The starting design was a 91-residue minibinder modelled against a toxin from an unclassified Treponema. Its first strand paired with a strand of the target, while its second helix lay across a neighbouring surface of helices and loops.

Target: MNEEQSIRDYLIKVKKALKNPKNVYFVPRTKNTRELVALGLSVADVMRIILRLEPRDYYAGPEKVRDGTPGAVMIFHRPYGSMILYIKLVLLIVDGVERVKILSFHEEGQHE

Starting design: EDEDEGGAISDDPNILAVSMITPLSPALARRLRRRVRRYNRRHGVDARLRRGRDPDGETVYTLEGPRAQFADVDAFYDFFQLLMLVVARHQ

The two are predicted to dock like this:
Amino acid sequence: MNEEQSIRDYLIKVKKALKNPKNVYFVPRTKNTRELVALGLSVADVMRIILRLEPRDYYAGPEKVRDGTPGAVMIFHRPYGSMILYIKLVLLIVDGVERVKILSFHEEGQHE
Amino acid sequence: EDEDEGGAISDDPNILAVSMITPLSPALARRLRRRVRRYNRRHGVDARLRRGRDPDGETVYTLEGPRAQFADVDAFYDFFQLLMLVVARHQ
Repeated sequence: MNEEQSIRDYLIKVKKALKNPKNVYFVPRTKNTRELVALGLSVADVMRIILRLEPRDYYAGPEKVRDGTPGAVMIFHRPYGSMILYIKLVLLIVDGVERVKILSFHEEGQHE
Repeated sequence: EDEDEGGAISDDPNILAVSMITPLSPALARRLRRRVRRYNRRHGVDARLRRGRDPDGETVYTLEGPRAQFADVDAFYDFFQLLMLVVARHQ
């Protein structure tokens, strides 16, 4: 019952944060950044895709950031054309302002 | 060398800013700053790359630029993406 509402509340805060690029942090790891190029996705596309996330895209979380640092981790699997995107976010509240770290944004194609 | 940070992320709504969480070697940081200077000359803008920290204490590089100098936010993001590609190529 409360899980879907918790996911909705998380996404509302994430989308609020994305209204201002100052609240967004990218992690330019080789896999994330090169994968965006391979997929033909710009940073603007990443922002627009995250703004369209829905509770049905939920995969995992919330989880606390490991060392007690403020923030809530959620992972989403989002259909995009013929593929599924793996999107891992951290939501932070700093002095009443929502901020988002985009930890992962790449194709979910890892074989189990 | 690593150029010094200009302080906290600007609250000025007339300044665009977007950040990447990445520690950079001094050599790579200099390479990024050369890219920003080249971009500024080529496009007639006053972007800057500022080093700082995120709320977790991790090293952050923030691209800032006067909003009026960029046709739209997408153009600013495109330049930021070029910087991320440089970082990714050297890791």

All structures and binding outcomes were computed, and none came from experiment.

On the binder's first strand, S19 and I21 made backbone hydrogen bonds with target F26, and the stretch from I9 to A17 gathered around target K22. Binder D54, P55 and V60 rested against target Y25, with D54 and D56 forming salt bridges to target K101. Along the second helix, D74 paired with target R48, and residues from Y77 to A88 covered a largely nonpolar patch that included target F26, P28, T33 and V43. Each mutant was built from and compared with the best design so far, called the parent.

The first mutant combined A17G and D56S, and predicted affinity stayed about the same. Strand residue 17 now only grazed target K22, and loop residue 56 lost its salt bridge to target K101. Binder E58 picked up that lysine, which may have compensated. The starting design remained the parent.

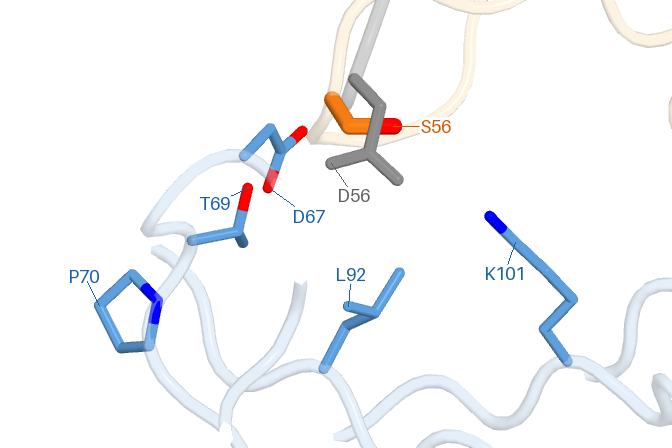
D56S near target D67, T69 and K101, with the old side chain in gray, the new one in orange and target residues in blue. Only one of the repeated predictions is pictured each time, with dashes for its possible hydrogen bonds; the description keeps to bonds found in a majority of the models.

With S10D and V60E, predicted affinity fell. Loop residue 10 lost its backbone hydrogen bond to target K22, and residue 60, on the third strand, kept little contact with target Y25. Binder I21 also came away from target V27 and K101. A carboxylate is plausibly a poor substitute for valine against an aromatic ring, although either mutation could have been responsible. Both were discarded.

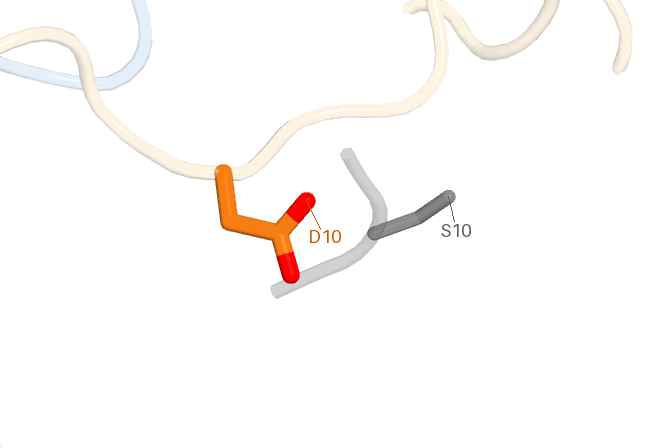
S10D, with the old binder laid onto the new pose and no target residue close enough to draw.

The S19I and M20L mutant was expected to be a far weaker binder and was dropped. In the parent, these residues lay in the paired strand, S19 against target Y25 and F26, and M20 against target P28. The mutant could not be placed reliably on the target. Isoleucine may have crowded the pairing, but its effect could not be separated from that of leucine.

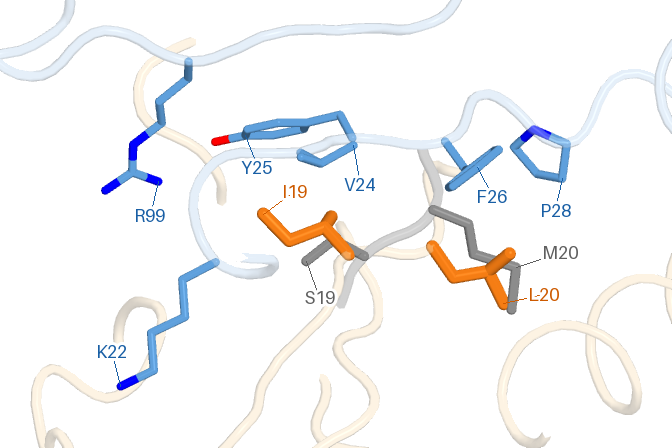
S19I and M20L with target residues including V24, Y25, F26 and P28.

R53E was predicted to be tolerated, without displacing the parent. Neither arginine nor glutamate made a consistent target contact from this second-strand position, which probably explained why reversing the charge mattered so little.

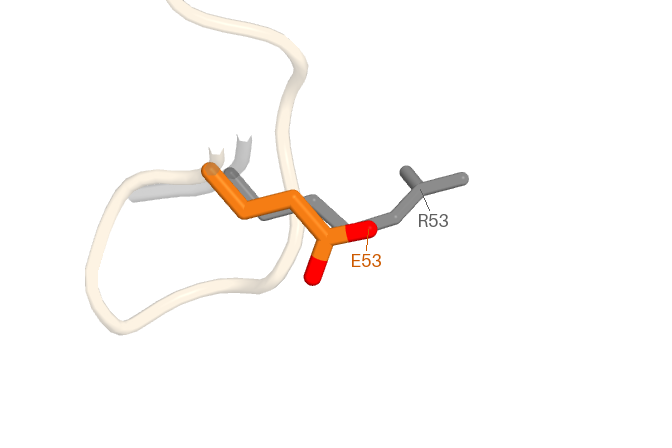
R53E, with no target residue near enough to be drawn.

Together, D12M and M84N were predicted to be severely damaging, and neither was kept. The parent's D12 backbone had bonded to target K22, while M84 reached from the helix onto target F26 and P28. No dependable binding mode emerged for the mutant. A short polar amide on that nonpolar surface was a plausible cause, though the loop mutation may have contributed.

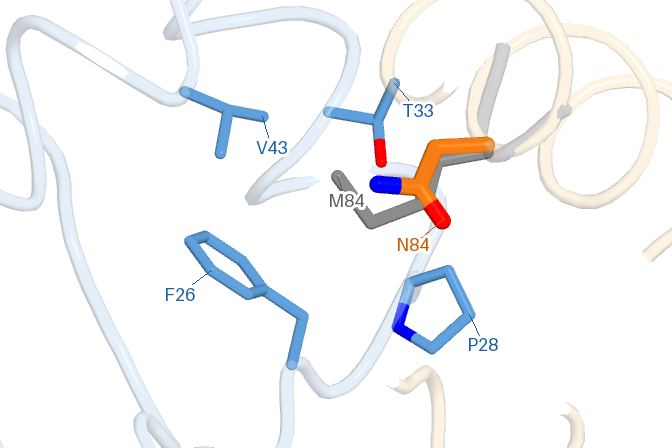
M84N among target F26, P28, T33 and V43.

D11E with L85E left predicted affinity essentially unchanged, so the parent stood. Loop residue 11 only brushed target K22 in either form. On the helix, glutamate gave up most of the packing of L85 against target T33 and V37. New salt bridges from binder E58 to target R66 and K101 may have offset that loss, or the leucine may have contributed little.

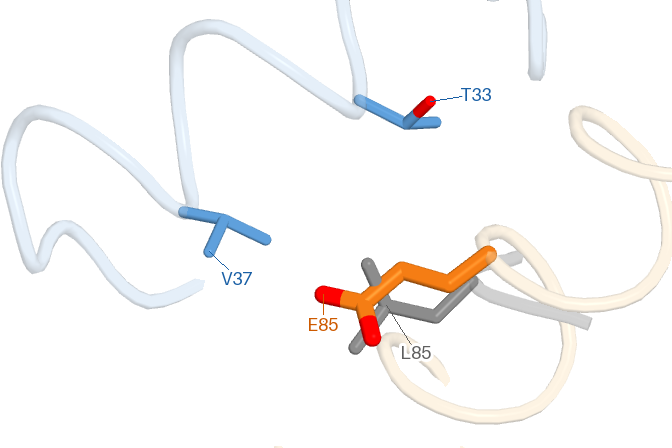
L85E beside target T33 and V37.

The Q81H and V87Y mutant was expected to bind about as well as the parent and was not adopted. Histidine still lay against target S42 and V43 but lacked glutamine's hydrogen bonds to the backbone of target L41 and V43. Tyrosine preserved the contact with target P28. Binder L85 lost its packing and A88 its bond to target T30, suggesting some latitude toward this end of the helix.

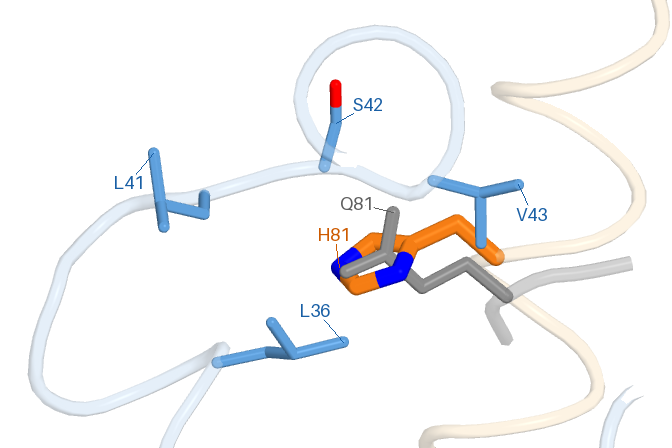
Q81H with target L36, L41, S42 and V43.

A17K and V87T were together expected to reduce affinity and were rejected. The new residues still touched target K22 and P28, respectively. However, binder I9, S10 and I15 all lost their hold on target K22, even as D11 gained a salt bridge to it. A long, positive side chain beside that lysine may have unsettled the surrounding binder loop, although V87T could have shared the cost.

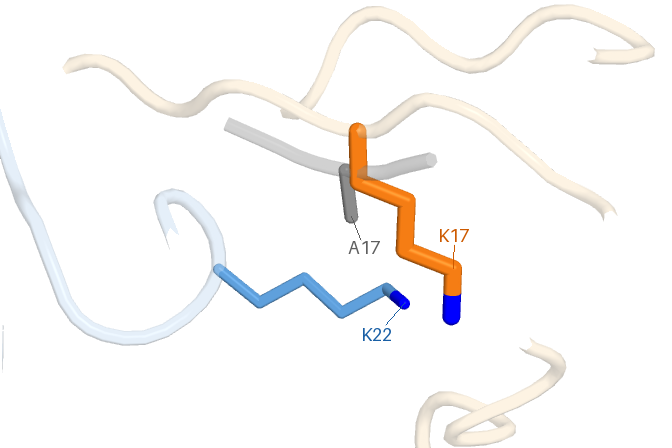
A17K next to target K22.

Predicted affinity held steady with T22A, and the parent was retained. Trimming this first-strand threonine to alanine left only a glancing contact with target P28, while binder P55 gained one with target R99. The threonine's packing therefore appeared dispensable.

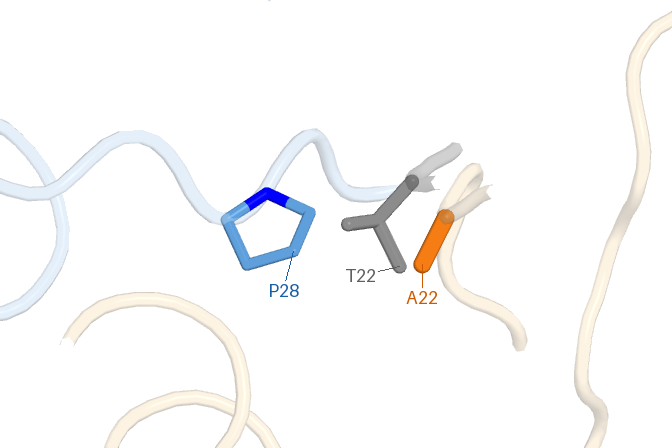
T22A beside target P28.

The pair I21Y and A88E was predicted to be tolerated but was not carried forward. Tyrosine maintained the backbone pairing with target F26 while losing contact with target V27. Glutamate hydrogen-bonded to the backbone of target N32, T33 and R34, near the start of a helix, where a negative charge is often welcome. Binder D54 meanwhile released target Y25 and K101, and E58 took up the lysine. Gains and losses may have cancelled.

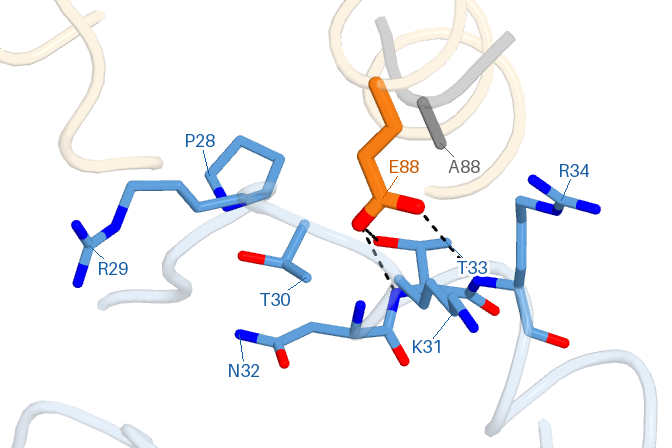
A88E alongside the target segment from P28 to R34.

A8P made no appreciable difference to predicted affinity and was left behind. Neither residue engaged the target consistently, and the binder's N-terminal loop apparently accommodated the more rigid proline.

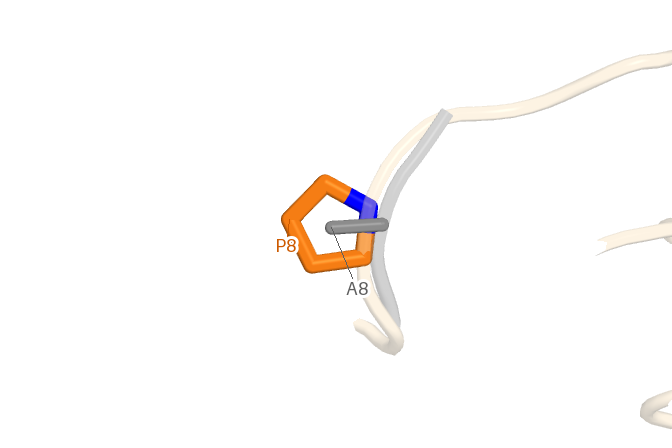
A8P, with no target residue within drawing distance.

The P55V mutant was expected to match the parent in affinity and did not replace it. Proline had nestled against target Y25, L92 and V94, whereas valine reached only V94. Binder I21 and D54 also lost their respective contacts with target V27 and Y25. The thinner packing did not explain the unchanged outcome.

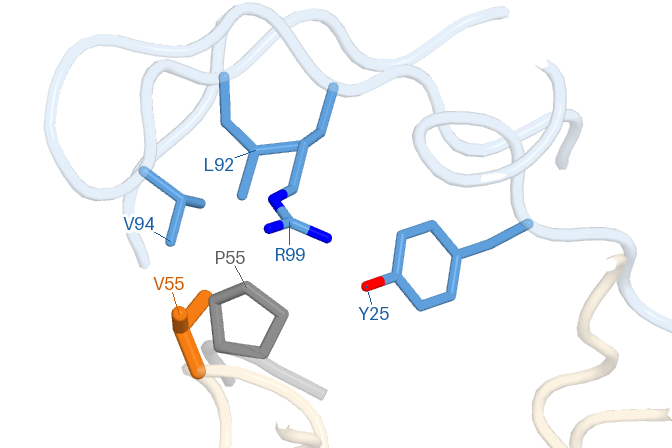
P55V with target Y25, L92, V94 and R99.

I21L was predicted to be neutral, leaving the parent in place. Leucine no longer touched target Y25 but retained target V27, K101 and the backbone bond with F26. As with tyrosine earlier, the strand pairing seemed to matter more here than the exact shape of the side chain.

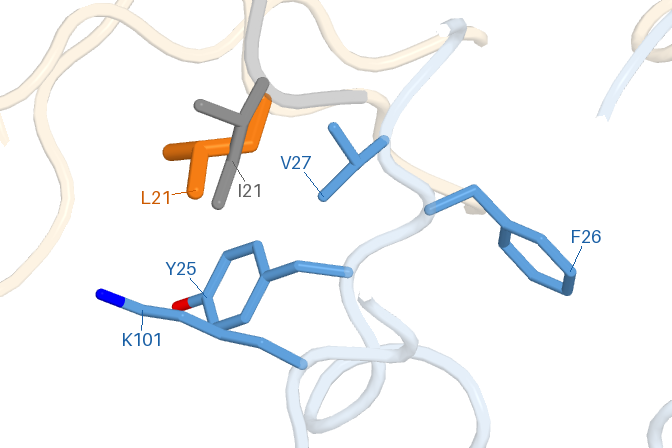
I21L among target Y25, F26, V27 and K101.

With S19E and D56E, predicted affinity fell sharply, and the mutant was set aside. S19 had lain against target Y25 and D56 had paired with target K101, but the new complex was too uncertain for contacts to be assigned. Since position 56 had accepted serine and here kept its charge, suspicion fell on position 19. Both larger residues tried there accompanied steep predicted losses, consistent with limited room, though neither was tested alone.

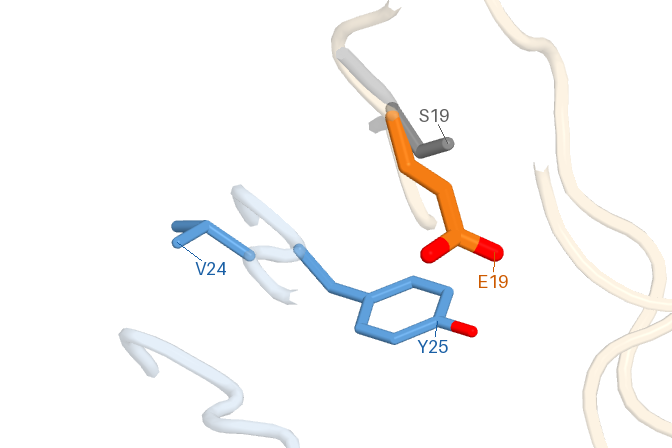
S19E near target V24 and Y25, with the mutant laid onto the parent's pose.

R89Y had little effect on predicted affinity and was not retained. Near the end of the binder's second helix, tyrosine settled against target R34, which arginine had scarcely reached. This peripheral contact appeared to add little.

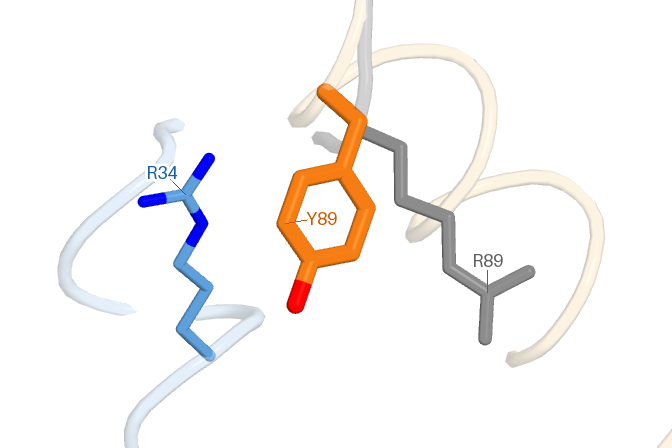
R89Y beside target R34.

The A17Y and Q91N mutant was expected to be a weaker binder, so the parent was kept. Tyrosine lay against target K22, but binder I9, S10 and D12 lost their contacts with that lysine. Terminal residue 91 gave up only faint contacts. The resemblance to the A17K mutant suggested that bulk at position 17 displaced the loop, although a second mutation was present each time.

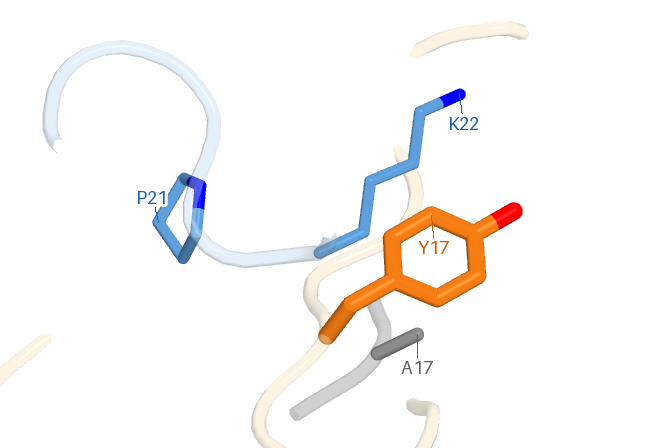
A17Y with target P21 and K22.

Predicted affinity rose with Y77F, and this mutant became the parent. Phenylalanine occupied the same site as tyrosine, against target P21, V43 and A44. These nonpolar neighbours probably suited a ring without a hydroxyl, which is costly to bury without a partner. Binder Q91 also gained hydrogen bonds to the backbone of target P28 and T30.

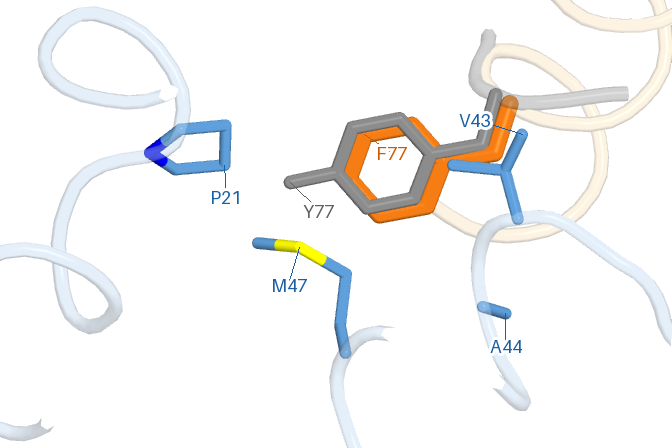
Y77F among target P21, V43, A44 and M47.

Adding I15D and Q81T to the Y77F parent was expected to enhance affinity, and both were kept. Strand residue 15 lost its backbone bond to target K22. Threonine retained contact with target S42 and a hydrogen bond to the backbone of target V43, but not the bond to L41. The recently gained bonds from binder Q91 also disappeared. A compact polar residue may have fitted well at position 81, but the contacts did not explain the gain, and neither mutation was isolated.

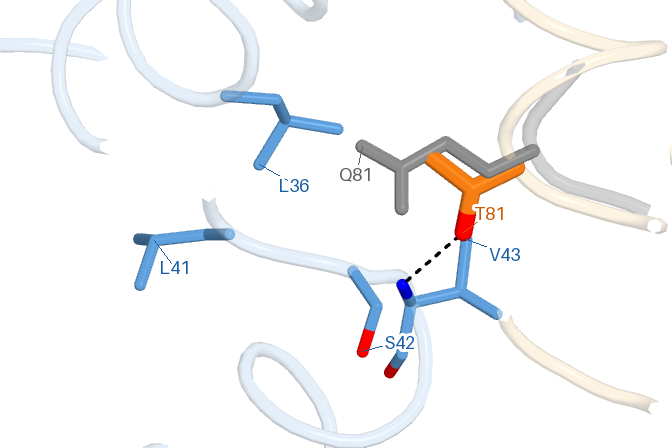
Q81T with target L36, L41, S42 and V43.

The best design overall carried I15D, Y77F and Q81T. It had a confidently modelled interface and was expected to be a much stronger binder than the starting design. In its complex, binder F77 also reached target M47, F80 and M84 both met target V43, and A17 made a backbone hydrogen bond with target K22.

Final design: EDEDEGGAISDDPNDLAVSMITPLSPALARRLRRRVRRYNRRHGVDARLRRGRDPDGETVYTLEGPRAQFADVDAFFDFFTLLMLVVARHQ

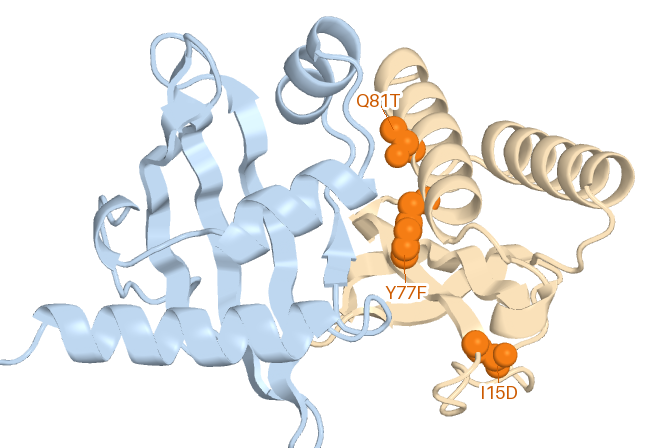
The whole final complex, with the target in pale blue, the binder in pale orange and side chains that differ from the start as orange spheres.

Taken together, the predictions favored a binder that paired a strand with target F26 and laid a hydrophobic helix face over the adjoining surface. On the strand, they favored alanine or glycine at position 17, serine at 19 and a sizeable hydrophobic or aromatic residue at 21. On the helix, they favored phenylalanine over tyrosine at 77, the only gain traced to a single mutation, alongside methionine at 84 and threonine at 81, the latter in combination with aspartate at 15. An acidic partner for target K101 recurred, though its position could vary. Binder F80 and the salt bridge from D74 to target R48 belonged to the final interface but were never tested by mutation.

On the evidence of double mutants, the predictions argued against bulk at binder positions 17 and 19, a polar residue at 84, and the combination of acidic residues at 10 and 60. The substitutions tried at 8, 22, 53, 55 and 89 made little predicted difference, pointing to the paired strand and the helix face around target V43 as the places where side-chain choice mattered most.